# Editing a minibinder against a Pseudomonas phage tail assembly chaperone

The target is a phage tail assembly chaperone from Pseudomonas.

Target sequence: MAKIKIAPAPTFGATVQIPRVGGESLAVGFTFKYLDRLALAAFIDQQQADAQVLVEGVDKRTVVEQAQAEIDVQVKNMLTVVDQWDFEDALGEDSLRALATTFAGAPEAVMSAYFQAYREARLGN

Starting binder: DEEEEDILRFKLYFRRGNKTSSKEFDYSYPDDESFEEAYEEGYEEMQEIAAEYLADPDILSVIILAIN

Predicted complex (target, then binder):
Amino acid sequence: MAKIKIAPAPTFGATVQIPRVGGESLAVGFTFKYLDRLALAAFIDQQQADAQVLVEGVDKRTVVEQAQAEIDVQVKNMLTVVDQWDFEDALGEDSLRALATTFAGAPEAVMSAYFQAYREARLGN
Amino acid sequence: DEEEEDILRFKLYFRRGNKTSSKEFDYSYPDDESFEEAYEEGYEEMQEIAAEYLADPDILSVIILAIN
């Protein structure tokens, strides 16, 4: 008789509206990793630590350096929560960096969709 | 005791072109709620506010920082 295992973290899906310069948003399907309560708390703590570093350096960085630092953090966040996506590109650090660089506002759209869908997945509590 | 509330403060930094500006937001929570629960809920509310800013096409990014 098999013992019961705690299942791996589940996933959930959402459509992300990716903003485009000079055009309509592009609707792209994403699959996200479900973070349990401790993992979500750790993720938010990490985001706060990274945000502190970004803010502390604003006056000390060039515009390009600040953009690069922001993109690095954005890629890290998306790597943490994105499981799959409907872009033709294989999901990974390089393609997430291309997304963040190519579509200003796209990383924030991804993260907003993550938290919104996470809350919906927890309906009733 | 439930009339007493603690406050978490967040500062949202947003960039328009080559300028960065910021705005502070208070998140009130009951003093009998754990800090961890309040922080998670407050942070999620800040994500919703950030999404509202990003609806403006001139806003390139929003950084959320707890400053309490």
């Amino acid at each position: 008789m098999a013992k019961i295992k705690i299942a791996p973290a589940p996933t959930f899906g959402a459509t992300v509206q990716i903003p485009r310069v000079g055009g309509e948003s592009l609707a792209v399907g994403f699959t996200f990793k479900y973070l349990d309560r401790l993992a979500l708390a750790a993720f938010i703590d990490q985001q706060q630590a990274d945000a502190q570093v970004l803010v502390e350096g604003v006056d000390k960085r060039t515009v390009v350096e600040q953009a690069q630092a922001e993109i690095d953090v954005q890629v890290k966040n998306m790597l943490t929560v994105v499981d799959q996506w409907d872009f033709e590109d294989a999901l990974g650090e390089d393609s997430l960096r291309a997304l963040a660089t190519t579509f200003a506002g796209a990383p924030e759209a991804v993260m907003s969709a993550y938290f919104q869908a996470y809350r919906e997945a927890r309906l009733g509590n | 005791d439930e009339e007493e509330e603690d406050i978490l403060r967040f500062k949202l930094y947003f960039r328009r072109g080559n300028k960065t500006s910021s705005k502070e937001f208070d998140y009130s929570y009951p003093d009998d709620e754990s800090f961890e629960e309040a922080y998670e809920e407050g942070y999620e509310e800040m994500q919703e506010i950030a999404a509202e800013y990003l609806a403006d096409p001139d806003i390139l990014s929003v950084i959320i920082l707890a400053i309490n």

All structures and binding outcomes here are computed, and none has been measured.

## Design 1: E48K

E48, in the binder's helix, forms a salt bridge with target R119. What does reversing its charge do?

Result: Predicted binding is about the same, so the starting binder remains the parent sequence, the best so far and the basis for the next edit. K48 has no stable contact, but binder E41 now meets R119, which may compensate.

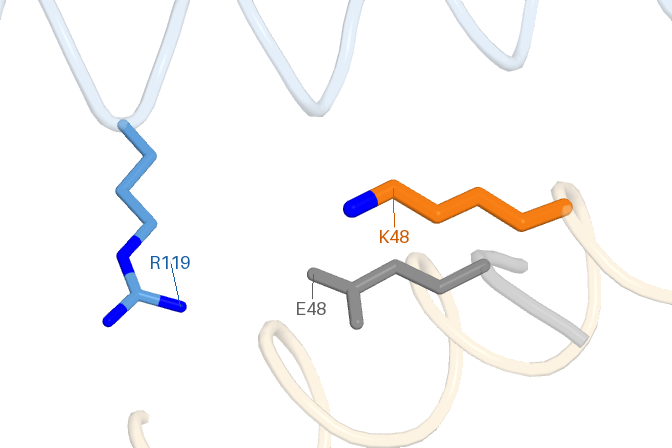
E48K beside target R119, with the old side chain gray, the new one orange and target residues blue. Each close-up shows one of several predicted models, with close polar atoms joined by dashes; the discussion ignores those that don't recur across predictions.

## Design 2: L65F

L65, on the binder's third strand, rests against target A51, Q52 and V55. How does a larger, aromatic side chain fare here?

Result: This is a poorer predicted binder, and L65 stays. No reliable bound arrangement emerges; the rigid ring may be too bulky for this helical surface.

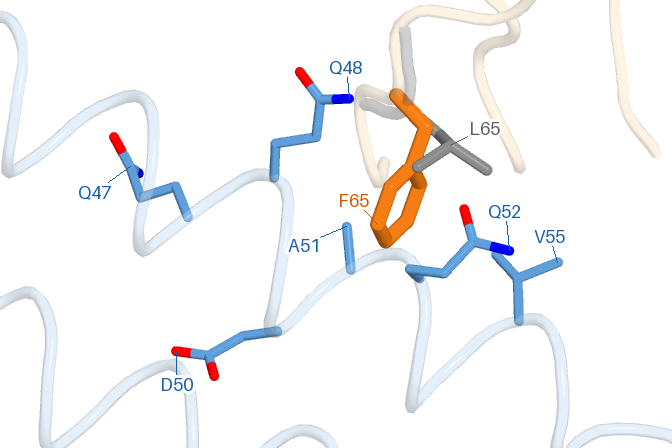
L65F overlaid on the parent's pose, near target Q48, A51, Q52 and V55.

## Design 3: R15Y and Y39K

R15, on the binder's first strand, forms a salt bridge with target E70. Y39, in its helix, touches target I44 and hydrogen-bonds to target Q48. What follows from replacing both?

Result: The pair is expected to hurt and is dropped. The binder's placement becomes uncertain. Losing either the charge at 15 or the ring at 39 could be responsible.

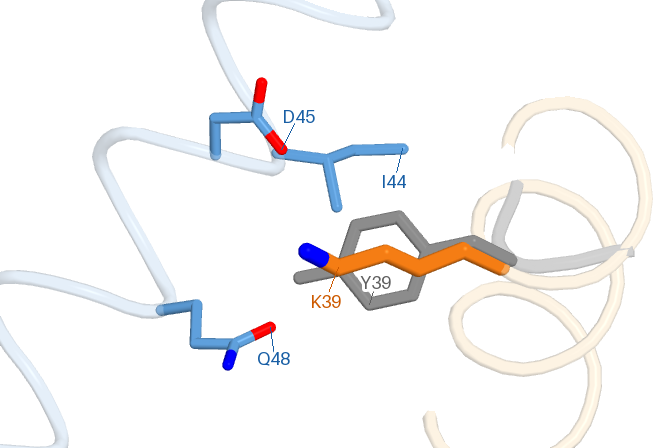
Y39K overlaid on the parent's pose, near target I44, D45 and Q48.

## Design 4: E44D and E48Y

In the binder's helix, E44 lies against target F115 and E48 pairs with target R119. What if the first is shortened and the second made aromatic?

Result: The modelled interaction holds level, and neither edit is kept. D44 takes over the salt bridge, perhaps offsetting its loss at 48, where tyrosine finds no regular partner. Target F115 gains contact with binder E40 and loses it with binder Q47.

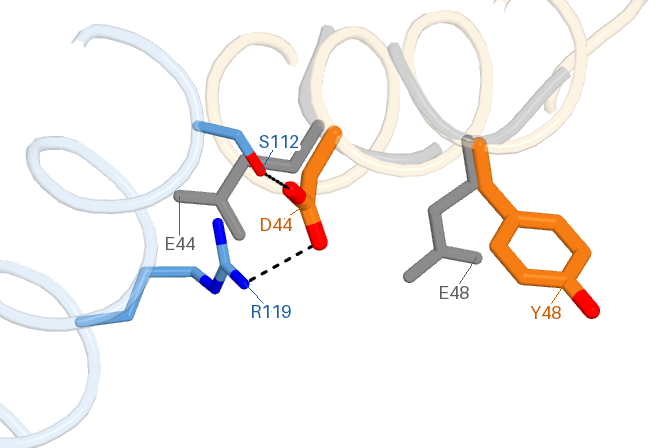
E44D and E48Y near target S112 and R119, with the parent overlaid on the new pose.

## Design 5: A51V

A51, in the binder's helix, only grazes target S112. Does a slightly larger nonpolar side chain matter?

Result: The modelled interaction gets stronger, and A51V enters the parent sequence. V51 reaches target E108 and A109, although binder E48 loses its salt bridge to target R119. Valine probably fills space that alanine leaves open.

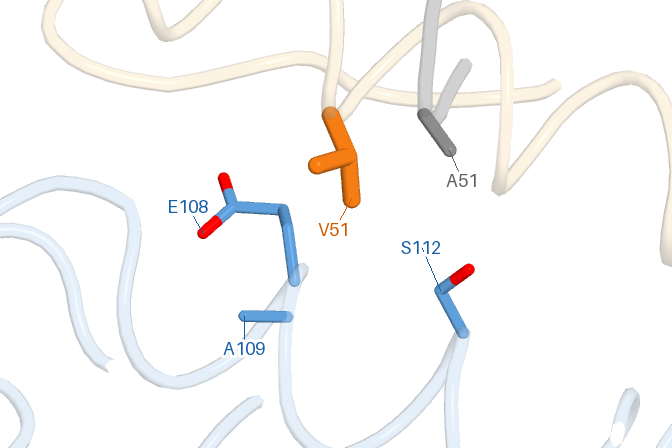
A51V with target E108, A109 and S112.

## Design 6: A66P

The backbone of A66, on the binder's third strand, hydrogen-bonds to target Q48. What does proline do here?

Result: The edit is expected to hurt, so alanine stays. P66 touches Q48 without the hydrogen bond, while binder T20 meets target V58 and binder I63 meets target E70. Proline lacks a backbone NH and can distort strands, either of which could explain the cost.

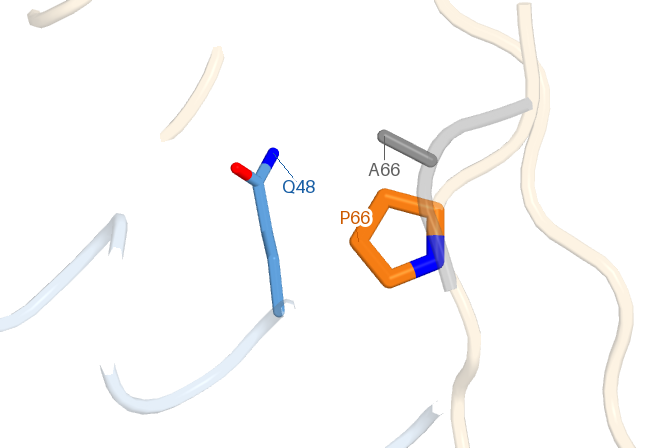
A66P with target Q48.

## Design 7: E48L and S61H

Binder E48 now only brushes target S112 and Q116. S61, on the binder's third strand, hydrogen-bonds to target E70. How do leucine and histidine compare?

Result: They make a poorer predicted binder, with no dependable pose, and are discarded. Since position 48 tolerates other edits, crowding by histidine near E70 is the likelier cause, though it is not tested alone.

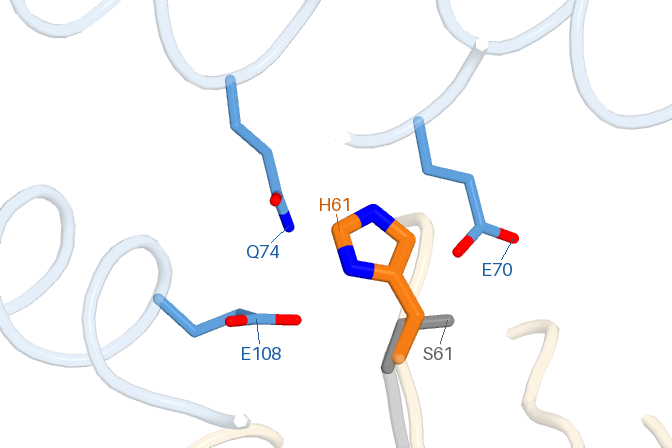
S61H overlaid on the parent's pose, near target E70, Q74 and E108.

## Design 8: Q47N

Q47, in the binder's helix, contacts target M111, S112 and F115. What happens when its side chain is one carbon shorter?

Result: This is a better predicted binder and becomes the parent sequence. N47 sits against target E108 and S112. Binder E48 and the backbone of binder E44 gain hydrogen bonds to S112, and binder A50 reaches E108, while binder Y43 stops packing against target Q47. The shorter side chain may let the helix settle closer.

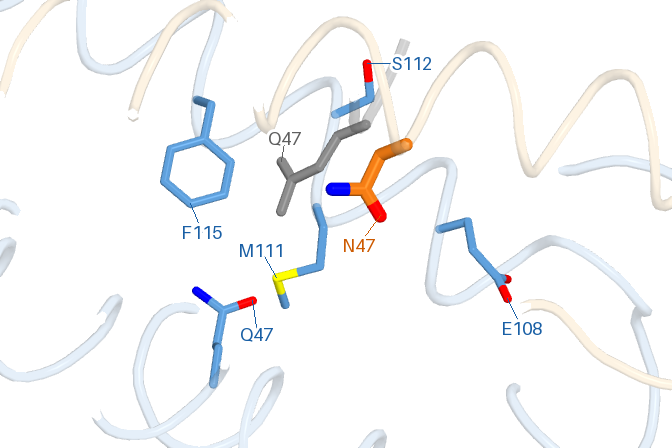
Binder edit Q47N with target E108, M111, S112 and F115.

## Design 9: N18K and E40V

N18, in a binder loop, lightly touches target V63. E40, in the binder's helix, contacts target L40, F115 and Y118 and forms a salt bridge with target R122. What comes of editing both?

Result: Together they are expected to help, and both carry forward. K18 lies against V63 and hydrogen-bonds to the backbone of target R61. V40 keeps the nonpolar neighbours and adds target R119, without the salt bridge. Binder Y43 loses a hydrogen bond to target Q48. Valine plausibly suits this largely hydrophobic patch, but either edit could supply the gain.

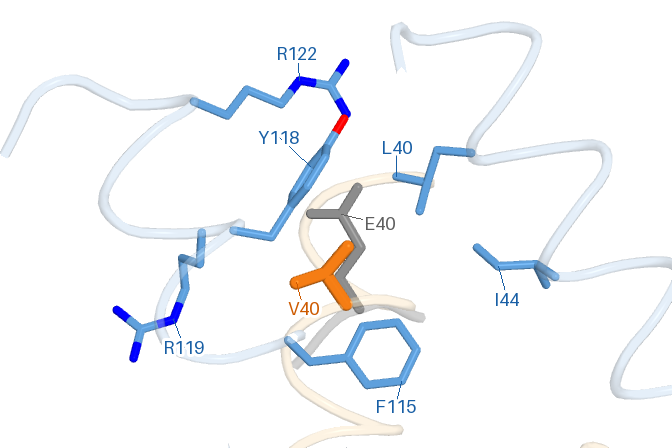
E40V with target L40, F115, Y118, R119 and R122.

## Design 10: E36Y and L54H

Toward opposite ends of the binder's helix, E36 forms a salt bridge with target R37, and L54 contacts target G105 and E108. What do rings at these positions change?

Result: Predicted binding hardly moves, and the parent sequence stands. Y36 only skims the target, while H54 touches target A104 and G105 and hydrogen-bonds to E108. Binder R15 trades target Q66 and E70 for hydrogen bonds to the target backbone at V58 and R61. Gains and losses may cancel.

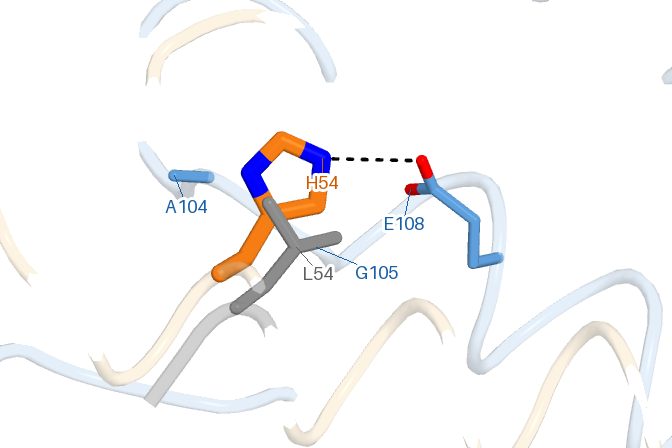
Binder edit L54H with target A104, G105 and E108.

## Design 11: L60I

L60, on the binder's third strand, makes marginal contact with target V63. Does moving its branch point matter?

Result: The edit is expected to be neutral and is not kept. I60 has no consistent partner, suggesting that this position is peripheral.

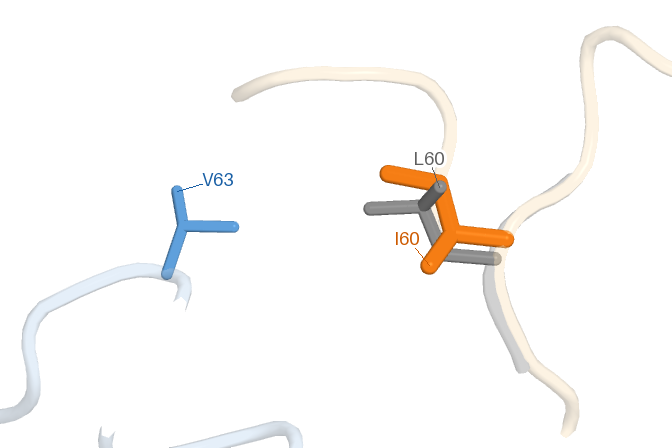
L60I with target V63.

## Design 12: G17R and E37L

G17, in a binder loop, grazes target V63, and E37, in the binder's helix, touches target L123. What do arginine and leucine bring?

Result: The modelled interaction gets far weaker, and both are dropped. There is no trustworthy pose to explain why. The loop may need glycine's flexibility, or position 37 may favor an acid near the target's arginines.

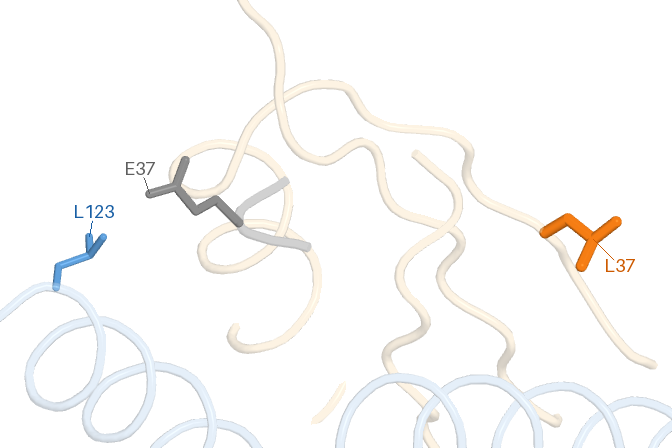
E37L overlaid on the parent's pose, near target L123.

## Design 13: R15P and I64S

Binder R15 lies against target Q66 and pairs with target E70. I64, on the binder's third strand, scarcely reaches target A51. How do these strands respond to proline and serine?

Result: This is a far poorer predicted binder and is set aside. It cannot be placed with confidence. Besides removing the salt bridge, the edits may destabilize the fold, as proline interrupts strand pairing and serine gives up hydrophobic bulk.

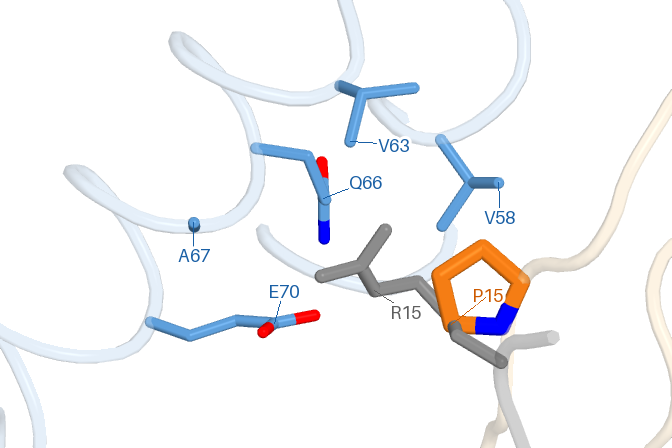
R15P overlaid on the parent's pose, near target V58, V63, Q66 and E70.

## Design 14: Y13F and N47L

Y13, on the binder's first strand, rests on target V55. Binder N47 contacts target E108, M111 and S112. What if both lose their polar groups?

Result: The modelled interaction is about as strong as before, and neither edit is adopted. F13 keeps V55, and L47 keeps its neighbours and adds target F115. Binder Y39 regains target Q48, but binder E44 loses its backbone bond to S112. Size may matter more than polarity at both edited positions.

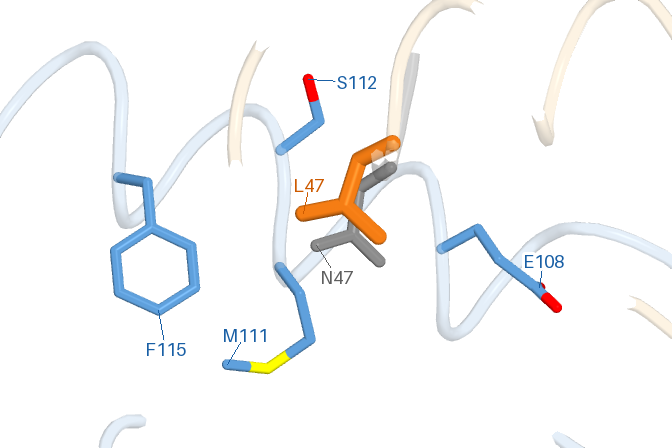
N47L with target E108, M111, S112 and F115.

## Design 15: E41D

E41, in the binder's helix, leans against target R119. What does a shorter acid do?

Result: Expected binding is essentially unchanged, so E41 stays. D41 forms a salt bridge with R119, but an ion pair exposed to water may add little.

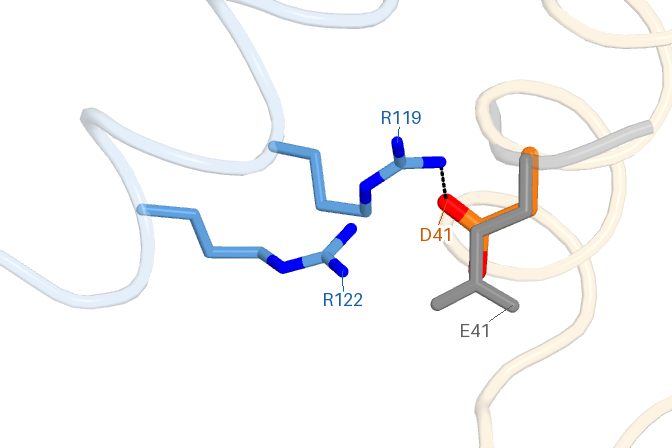
E41D with target R119 and R122.

## Design 16: Y43M and E44A

In the binder's helix, Y43 touches target F115. Binder E44 contacts target Q116, pairs with target R119 and makes a backbone hydrogen bond to target S112. How do two smaller, nonpolar residues fare?

Result: The design is a better predicted binder, and both edits join the parent sequence. M43 retains F115, while A44 keeps the backbone bond and sits against F115 and Q116. Binder Y39 gains hydrogen bonds to target Q47 and Q48, and binder E36 meets target I44. Less bulk may allow a closer fit, though the two contributions cannot be separated.

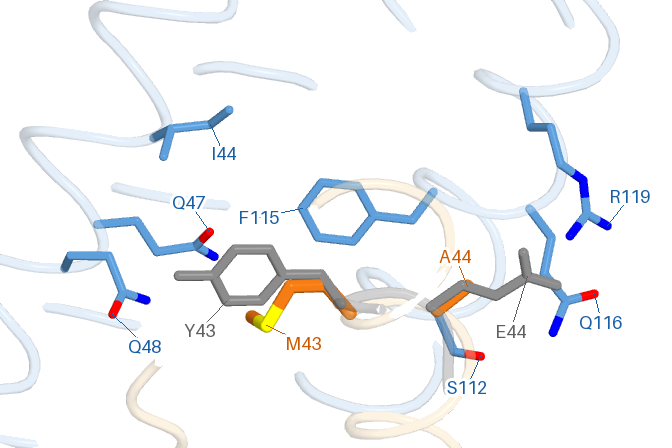
Y43M and E44A with target I44, Q47, Q48, S112, F115, Q116 and R119.

## Design 17: E37D

Binder E37 now rests against target R122. Does shortening it make a difference?

Result: The design is a comparable predicted binder, and E37 remains. D37 forms a salt bridge with R122, possibly offset by binder K18 losing contact with target V63.

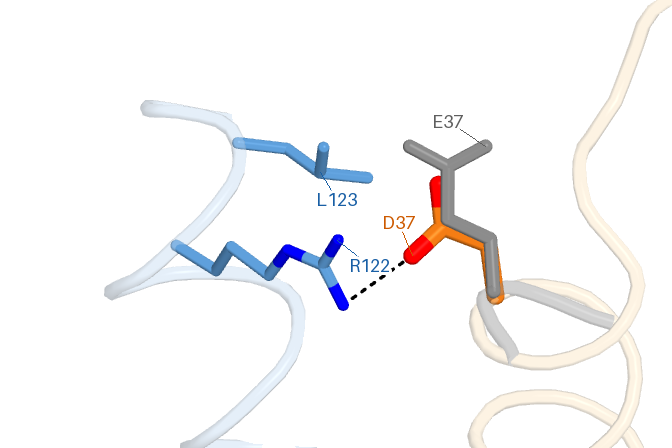
E37D with target R122 and L123.

## Design 18: T20V and E37D

T20, on the binder's second strand, just brushes target V58, while binder E37 contacts target R122. What if valine accompanies the shorter acid?

Result: The pair is expected neither to help nor to hurt and is not retained. V20 settles against V58 and D37 again pairs with R122, but these contacts bring no evident gain.

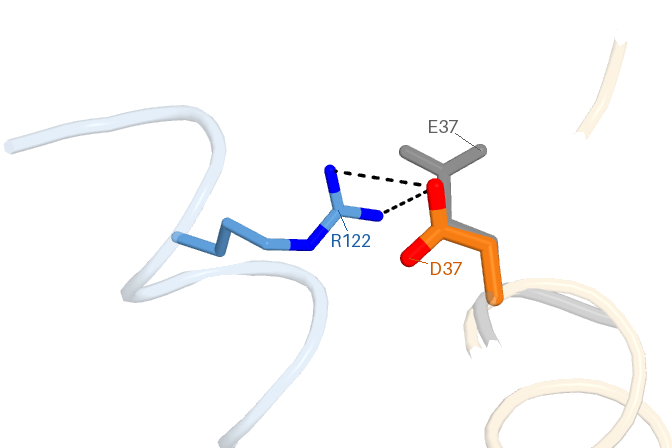
E37D with target R122.

## Design 19: R15W

Binder R15 still touches target Q66 and forms a salt bridge with target E70. How does a large aromatic side chain compare?

Result: The modelled interaction gets weaker, and arginine stays. W15 lies against target V58 and Q66. Binder I63 gains contact with E70, while binder N47 loses target E108. The added packing apparently fails to replace the charge pair.

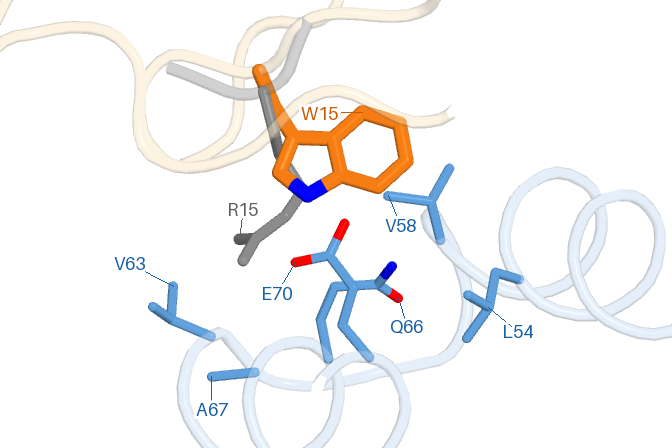
R15W with target V58, V63, Q66 and E70.

## The final sequence: N18K, E40V, Y43M, E44A, Q47N and A51V

Design 16 is the best overall. It is a far better predicted binder than the starting sequence, and its interface is modelled with confidence.

Final binder: DEEEEDILRFKLYFRRGKKTSSKEFDYSYPDDESFEEAYVEGMAEMNEIAVEYLADPDILSVIILAIN

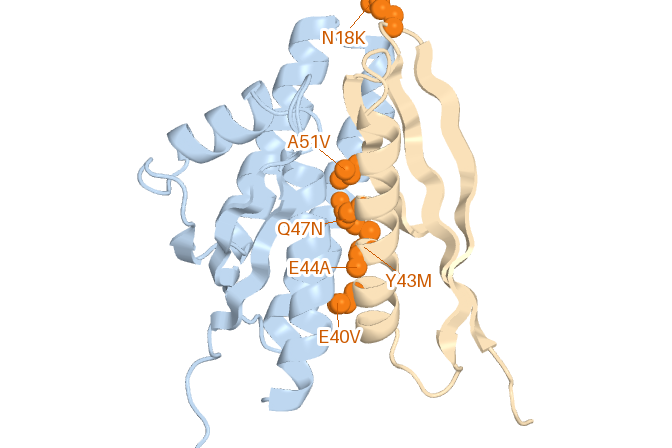
The final complex, with the target pale blue, the binder pale orange and side chains that differ from the start as orange spheres.

## What this target wants from a binder

Along the binder's helix, the predictions favor compact, mostly nonpolar side chains. V40, M43 and A44 gather around target F115, although all arrive in paired edits. Single edits support asparagine over glutamine at binder position 47 and valine over alanine at 51, both beside target E108. Binder Y39 supplies a ring for packing and hydrogen bonds to target Q47 and Q48.

On the binder's strands, the predictions favor R15 and a small polar S61 facing target E70. An aromatic residue at 13 and aliphatic I63 and L65 cover the target surface around A51 and V55, while binder A66 offers its backbone to target Q48. Binder K18 adds a loop contact with target V63.

The predictions argue against proline in the binder's strands, phenylalanine at 65 and replacing R15. They also caution against Y39K, S61H, G17R, E37L and I64S, each seen only in a pair. New salt bridges to target R119 or R122 bring no clear predicted benefit.